# Shaping a nanobody against toxin HigB-2

The target, toxin HigB-2 from Enterobacterales: MLFIETEIFTEDVQKLLTDDEFSRFQFFLALNPDYGEVIPETGGLRKVRWVSGGKGKRAGVRVIYFHQVKHYEIRLLLIYRKCSGQVILATVLQ

The starting nanobody, numbered sequentially along its chain: QWQLVESGGGLVQAGGSLRLSCTASGFTVSNYFMGWYRQTAGNEREWVAFILADSILLYADSVKGRFTISRDNAKNTVYLQMNSLKPEDTAVYYCAAGEDLDDLVDQSDEVYWGQGTPVTVSS

The two are predicted to dock like this:
């Protein structure tokens, strides 16, 4: 399974997950590429909520991704959190 | 407190162009997923374009290559540039804000809506 990241995903994942947490996420998603719920009418985009075991909280991240079945690829588009009813994109935060 | 105000709608001939604007007050557009939707009489409102980040833009298949969503954070405004318009694009266009993509697609109770701006494309 090949993981392909957008530039914004690459920047934001470093701010939101440790390397170990991201490796665990990638391993899980490689074994379960269709785990994320399909978002209808988006051409097959999926959303998955990932809760890191280290904190054990509801402060998990959300990942928008696409599983390209024909090419055995997972395209990681966006990673973010929600806080106080707002989307927290690492690229808009300081 | 929150307000979304759309403008730029009107009558245009097929093949023409319009730019819709959506200015927000009471919140910052860059902290939310923003989108454009359209609705024809007797039909469900359908999404047209979403901006999730400056580099992550989604389009409905019916408008890909013709419509472009963008935003200007300094003006707290989201745009929809509509080119190569067809009579099928005739609708009331709505701006919306949401905290999550599935909320925007499902049009859940957490989505905040503008009042809409009518667009008519004549043949």
């Amino acid at each position: 399974m090949l993981f392909i990241e957008t530039e914004i995903f690459t920047e934001d994942v470093q701010k939101l997950l440790t390397d170990d947490e991201f490796s665990r996420f990638q391993f899980f998603l490689a074994l379960n590429p269709d785990y994320g719920e399909v978002i209808p009418e988006t051409g097959g985009l999926r959303k998955v909520r990932w809760v890191s075991g280290g904190k054990g909280k509801r402060a998990g991240v959300r990942v928008i991704y696409f599983h390209q079945v024909k090419h055995y690829e997972i395209r990681l588009l966006l990673i973010y959190r929600k806080c106080s009813g707002q989307v927290i994109l690492a690229t808009v935060l300081q | 407190q929150w307000q979304l105000v759309e403008s730029g709608g009107g009558l245009v001939q097929a093949g023409g162009s319009l730019r819709l604007s959506c200015t927000a007050s009471g919140f910052t557009v860059s902290n939310y997923f923003m989108g454009w939707y359209r609705q024809t009489a007797g039909n469900e409102r359908e999404w047209v374009a979403f901006i999730l980040a400056d580099s992550i833009l989604l389009y409905a298949d019916s408008v890909k290559g013709r419509f472009t969503i963008s935003r200007d954070n300094a003006k707290n405004t989201v745009y929809l540039q509509m080119n190569s318009l067809k009579p099928e694009d005739t609708a009331v266009y709505y701006c919306a804000a949401g905290e999550d993509l599935d909320d925007l697609v499902d049009q859940s109770d957490e989505v905040y809506w503008g009042q809409g701006t009518p667009v008519t494309v004549s043949s």

All structures and outcomes here were predicted by computation, not measured, and real binding may differ.

## The CDR2 and CDR3 loops

Round 1 changed the binder's Gly98 to His and Leu101 to Tyr, and the variant showed sharply reduced predicted binding. In CDR3, Gly98 had made no lasting contact, while Leu101 had rested against the target's Ile39 and Ile64. The variant could not be placed reliably on the target. Either larger side chain may have crowded the loop.

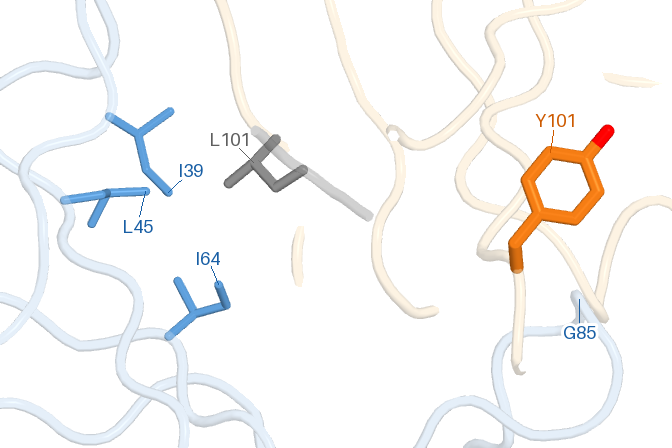
Leu101 to Tyr, overlaid on the earlier pose, with the old side chain gray, the new one orange, and target Ile39, Leu45, Ile64 and Gly85 blue. Dashes in these pictures mark polar contacts in a single prediction; a bond that most other predictions lack is treated as absent in the text.

For round 2, Ala53 to Ser with Leu58 to Arg in CDR2, the predicted verdict was strongly unfavorable. Ala53 had only grazed the target, but Leu58 had sat against target Leu45, and now no dependable binding arrangement emerged. A charge beside that leucine was a plausible cause, though the mutations were not tried separately.

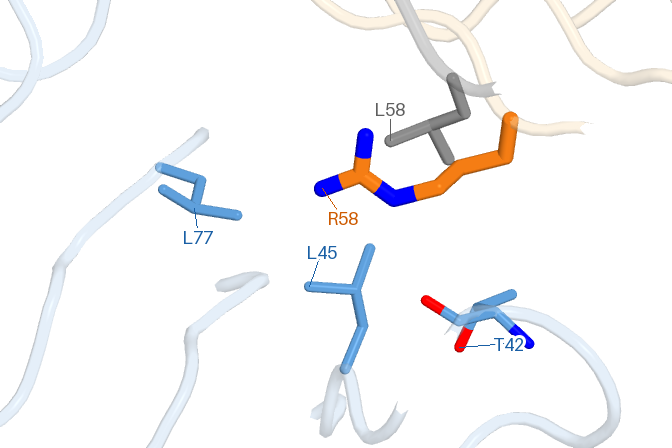
Leu58 to Arg, with target Thr42, Leu45 and Leu77.

Once round 3 changed Asp100 to Tyr in CDR3, the binder was expected to grip far more loosely than the incumbent, still the starting design. Asp100 had formed salt bridges with target Lys47 and Arg62, and had both touched and hydrogen-bonded to target Tyr80. With tyrosine the binder's position became uncertain, suggesting that this basic patch needed a negative partner.

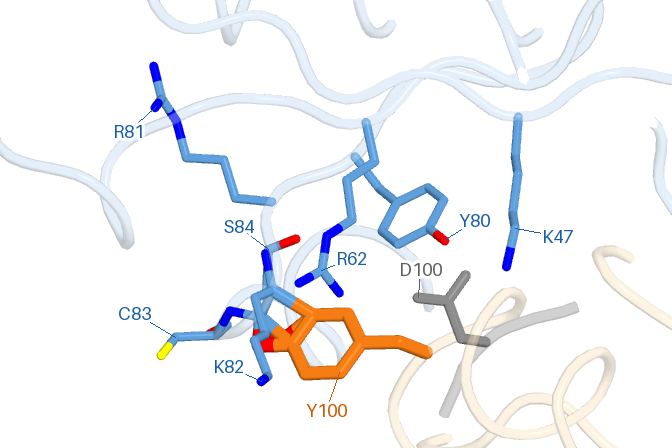
Asp100 to Tyr, with target residues including Lys47, Arg62, Tyr80 and Lys82.

## Position 99 and the surrounding loops

In round 4, the Glu99 to Ser variant was predicted to perform far better than the incumbent, and replaced it. This CDR3 glutamate had merely skimmed target Tyr80, Lys82, Gly85 and Gln86. Serine settled against Lys82, Gly85 and Gln86 and hydrogen-bonded to the Gly85 backbone, although binder Asp100 lost its packing against Tyr80. A short polar side chain apparently fitted where a long one had not.

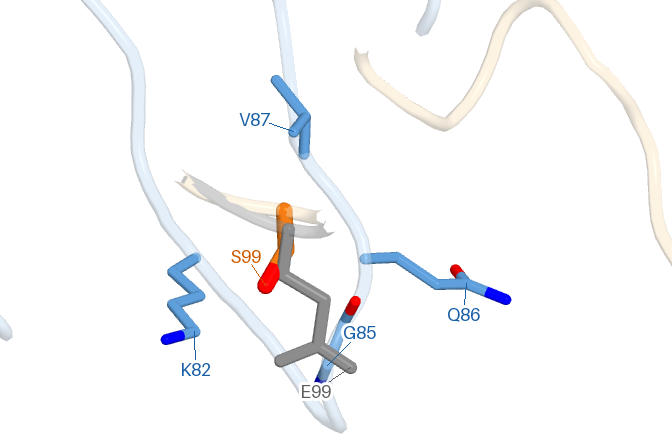
Glu99 to Ser, with target Lys82, Gly85, Gln86 and Val87.

Round 5 assessed Leu52 to Met in CDR2, and the computed verdict was strongly detrimental. Leucine had lightly brushed target Ile64, Leu78 and Leu89, whereas methionine pressed against Leu78. Elsewhere, binder Asp102 gained a salt bridge to target Arg49, but binder Ile56, Ser99 and Val105 lost their packing with target Thr6, Lys82 and Ile39, respectively. A closer contact in one place may have disturbed the wider fit.

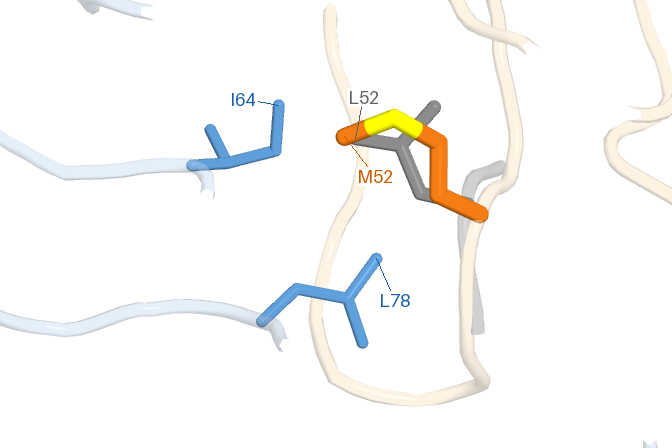
Leu52 to Met, with target Ile64 and Leu78.

The Ser99 to Ile variant of round 6 showed much weaker predicted binding. Isoleucine lay against target Lys82, Gln86 and Val87, but the hydrogen bond to Gly85 disappeared, and binder Ile56 and Val105 again eased off target Thr6 and Ile39. Nonpolar packing seemed a poor substitute for a small side chain with a hydroxyl.

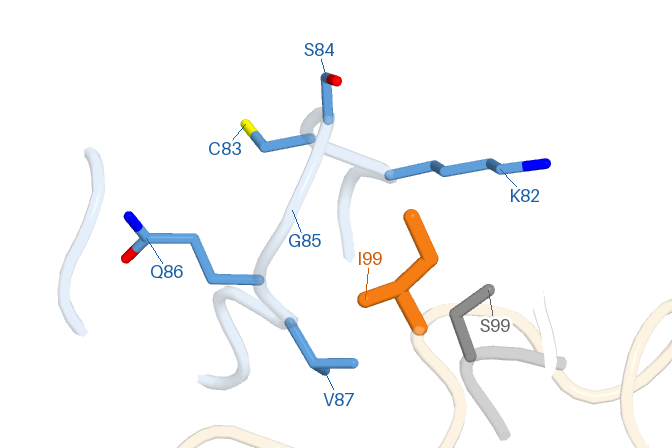
Ser99 to Ile, with the target stretch from Lys82 to Val87.

Looking at round 7, Ser30 to Gly in CDR1 with Asp103 to Met in CDR3, the prediction was strongly unfavorable. Ser30 had only just reached target Val92, and Asp103 target Lys82; neither replacement held a contact. The binder shifted, and its Leu101 left target Ile39 for Lys47 and a backbone hydrogen bond with Tyr80. Added flexibility or lost charge could have been responsible.

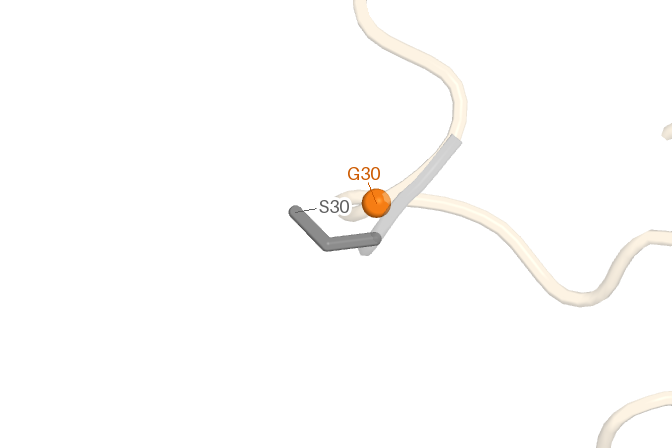
Ser30 to Gly, with no target residue near enough to draw.

## The basic patch and its neighbors

With Asp100 changed to Glu in round 8, the binder was expected to grip more tightly, and the mutation joined Ser99 in a new incumbent. By then Asp100 had salt bridges to target Lys47, Arg62 and Lys82, plus its hydrogen bond to Tyr80. Glutamate kept them all and added packing against Tyr80 and Lys82, though binder Glu110 lost its salt bridge to Lys82. The extra methylene probably let the same charge sit more snugly.

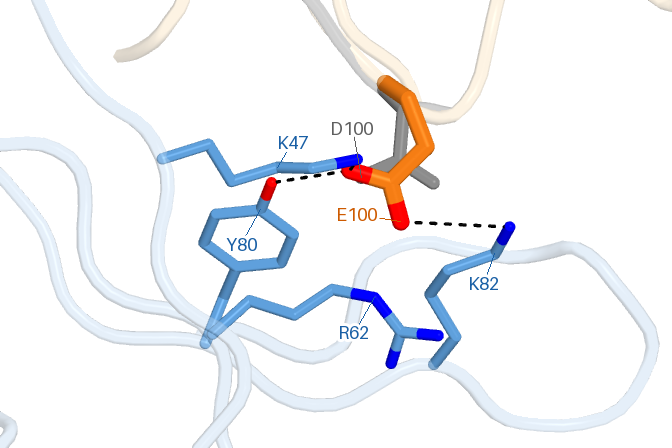
Asp100 to Glu, with target Lys47, Arg62, Tyr80 and Lys82.

Round 9 combined Ser99 to Arg with Leu101 to Asp, and the variant performed far worse than the incumbent in the prediction. In the incumbent, Ser99 hydrogen-bonded to target Lys82 and Leu101 leaned on target Ile39. The variant found no convincing placement. A long positive side chain beside lysine and a carboxylate beside isoleucine were both plausible mismatches.

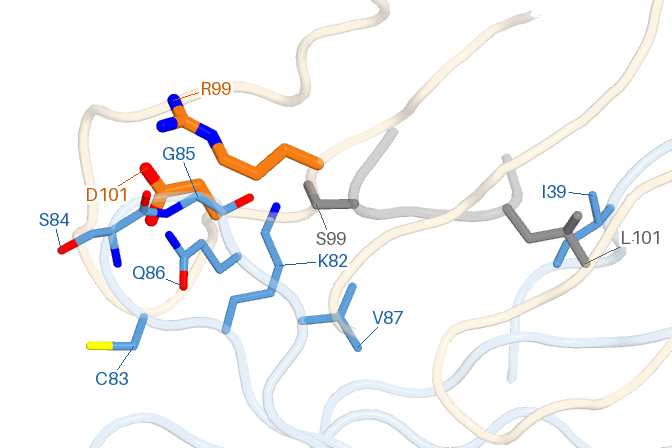
Ser99 to Arg and Leu101 to Asp, overlaid on the earlier pose, with target Ile39 and Lys82 through Val87.

Round 10 tried Glu100 to Arg, which was computed to be severely detrimental. Glutamate had paired with target Lys47, Arg62 and Lys82, whereas arginine left the complex without a trustworthy arrangement. Repulsion between like charges was the natural inference.

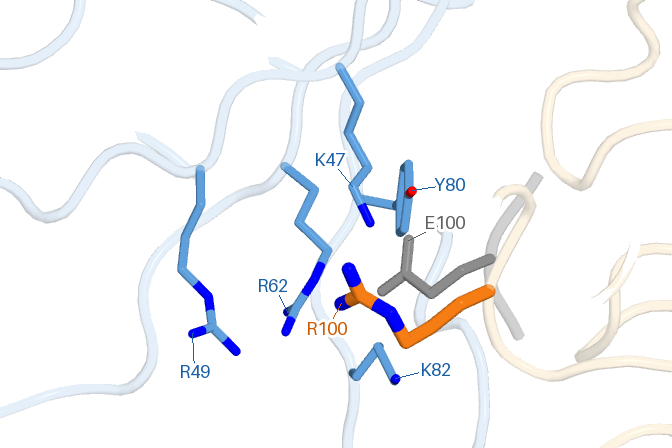
Glu100 to Arg, overlaid on the earlier pose, with target Lys47, Arg49, Arg62, Tyr80 and Lys82.

In round 11, the Phe33 to Tyr variant showed greatly reduced predicted binding. This CDR1 ring had nestled against target Leu78, Tyr80 and Val87, and adding a hydroxyl was enough to leave the docking uncertain. That largely nonpolar site may have offered the hydroxyl neither room nor a suitable partner.

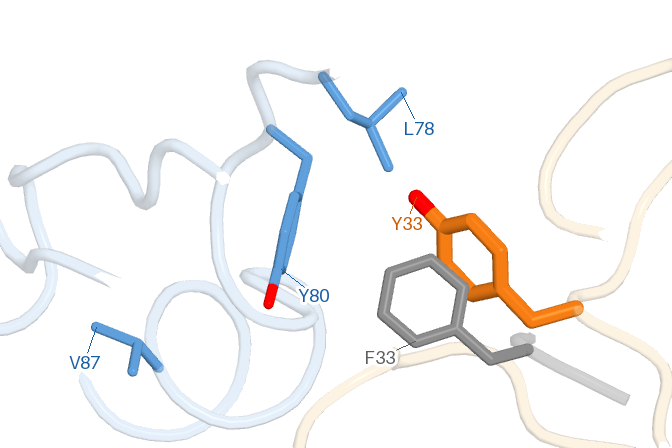
Phe33 to Tyr, with target Leu78, Tyr80 and Val87.

For Ala53 to Ile with Glu100 to Trp, in round 12, the modeled verdict was heavily unfavorable. Ala53 had faintly touched target Ile8 and Leu78, Glu100 had engaged the basic patch, and the variant could not be positioned with confidence. Losing the acid may have sufficed, although bulk at position 53 could have contributed.

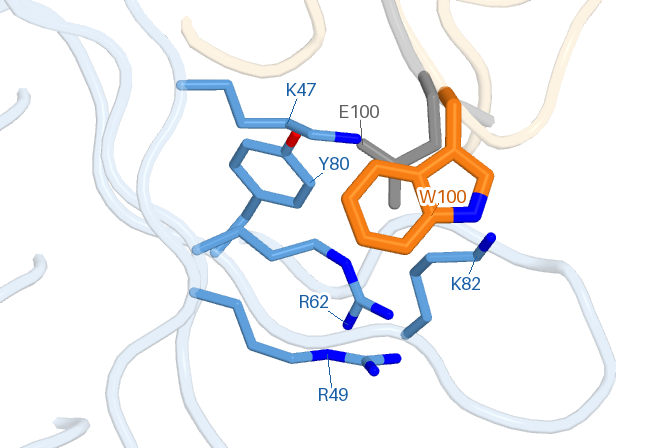
Glu100 to Trp, overlaid on the earlier pose, with target Lys47, Arg49, Arg62, Tyr80 and Lys82.

After round 13 changed Glu100 to Met, the binder was expected to hold on far more loosely. Methionine roughly matched glutamate's length but could not form its salt bridges, and no reliable complex emerged. That pointed to charge, beyond reach alone, as the requirement here.

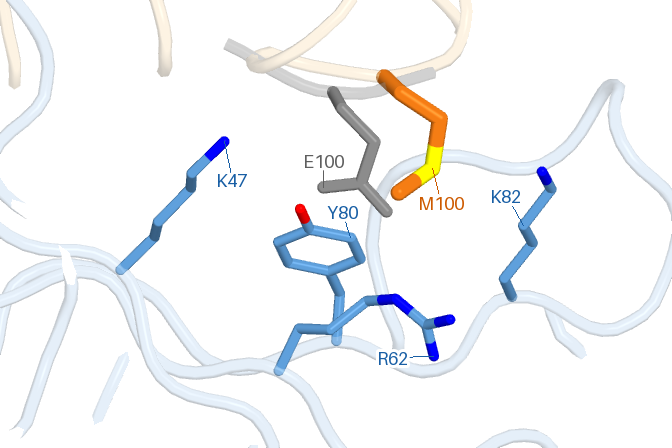
Glu100 to Met, with target Lys47, Arg62, Tyr80 and Lys82.

## Around the target's Leu78, Gln86 and Val87

Round 14 paired Ser99 to Thr with Asp103 to Glu. The variant was predicted to outperform the incumbent, and both mutations were carried forward. Threonine kept the hydrogen bond to target Lys82 and added packing against Lys82, Gln86 and Val87, while binder position 103 had no persistent contact before or after. A methyl gained without sacrificing the hydroxyl was an appealing explanation, but neither mutation was tested alone.

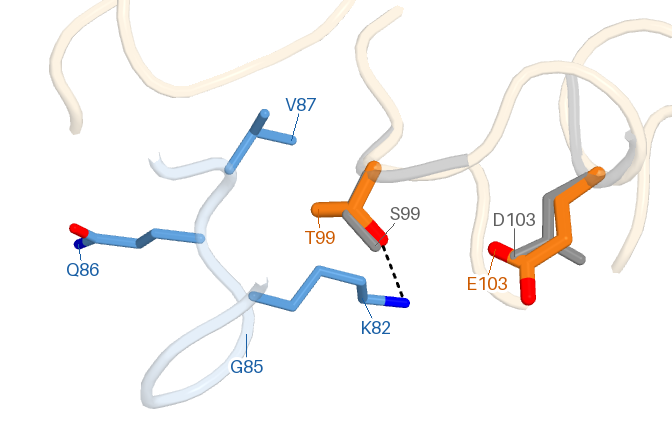
Ser99 to Thr and Asp103 to Glu, with target Lys82, Gly85, Gln86 and Val87.

Round 15 assessed Leu52 to Val, and the computed verdict was detrimental. Both side chains made only glancing contact with target Ile64, Leu78 and Leu89. Binder Ile56 traded target Thr6 for Leu77 and Leu78, and binder Val105 picked up target Pro40. These contacts did not clearly explain the decline.

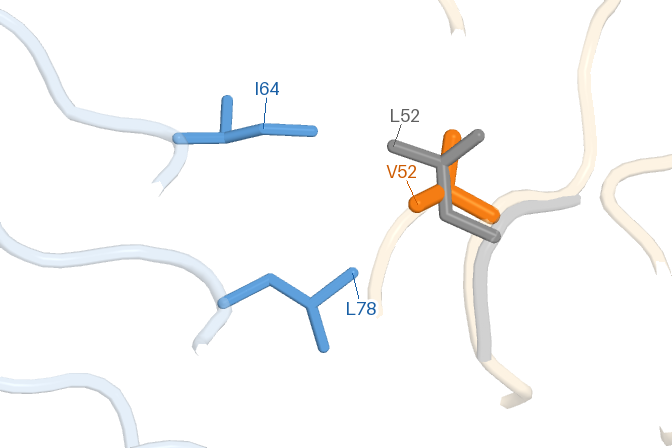
Leu52 to Val, with target Ile64 and Leu78.

The Asn31 to Leu variant of round 16 showed essentially unchanged predicted binding, so the incumbent stayed. At this CDR1 position, leucine gave up a hydrogen bond to target Gln86 but still lay against it, and kept the backbone-to-backbone hydrogen bond with target Val87. The bond to Gln86 thus appeared dispensable.

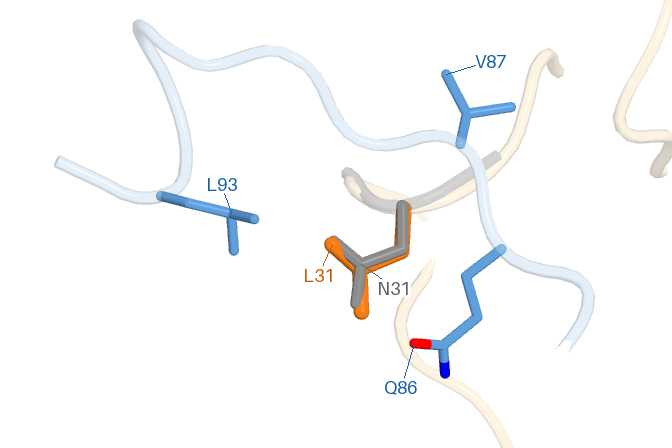
Asn31 to Leu, with target Gln86, Val87 and Leu93.

Looking at Asn31 to His in round 17, the predicted verdict was neutral, and Asn31 was retained. Histidine reproduced the hydrogen bond and packing with target Gln86, along with the backbone bond to Val87. The main chain seemed to matter more here than the identity of the side chain.

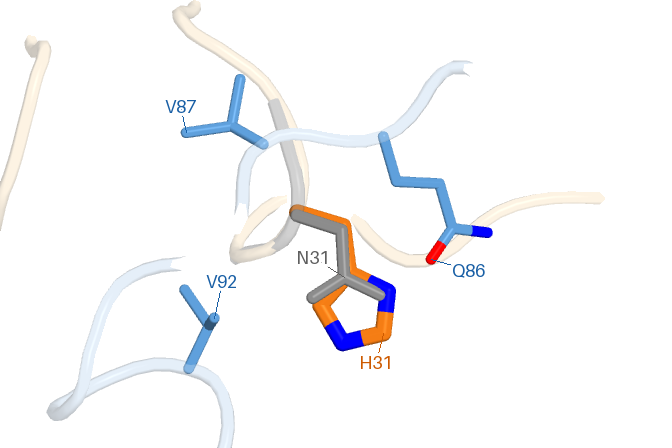
Asn31 to His, with target Gln86, Val87 and Val92.

## The interface as a whole

The best design came from round 14 and was predicted to bind far better than the start. Its net mutations, all in CDR3, were Glu99 to Thr, Asp100 to Glu and Asp103 to Glu.

Its sequence: QWQLVESGGGLVQAGGSLRLSCTASGFTVSNYFMGWYRQTAGNEREWVAFILADSILLYADSVKGRFTISRDNAKNTVYLQMNSLKPEDTAVYYCAAGTELDELVDQSDEVYWGQGTPVTVSS

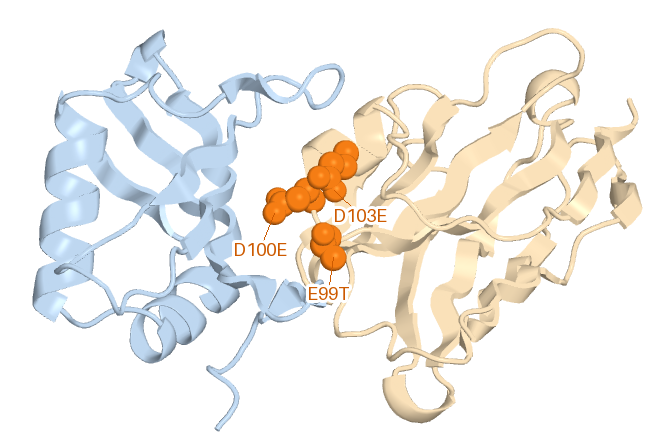
The final complex, with the target pale blue, the binder pale orange, and side chains that differ from the start as orange spheres.

So what did this target want? The predictions favored an acid at binder position 100, preferably glutamate, facing target Lys47, Arg62, Tyr80 and Lys82. Beside it, at 99, they favored a small hydroxyl-bearing residue, serine or threonine, against target Lys82 and Gln86.

The favored design surrounded this polar center with nonpolar contacts: binder Phe33 against target Leu78, Tyr80 and Val87, Leu101 against target Ile39 and Ile64, and Leu58 against target Leu45. Binder position 31 supplied a backbone hydrogen bond and accepted asparagine, leucine or histidine. The binder's Tyr32, Trp47, Ile56, Asp102 and Val105 also contributed contacts but were never varied.

The predictions argued against removing or reversing the charge at 100, placing a long or purely nonpolar side chain at 99, adding a hydroxyl to Phe33, or exchanging Leu52 for methionine or valine. Less certainly, because the evidence came from paired mutations, they also disfavored a charge at 58 or 101 and a bulky ring at 101.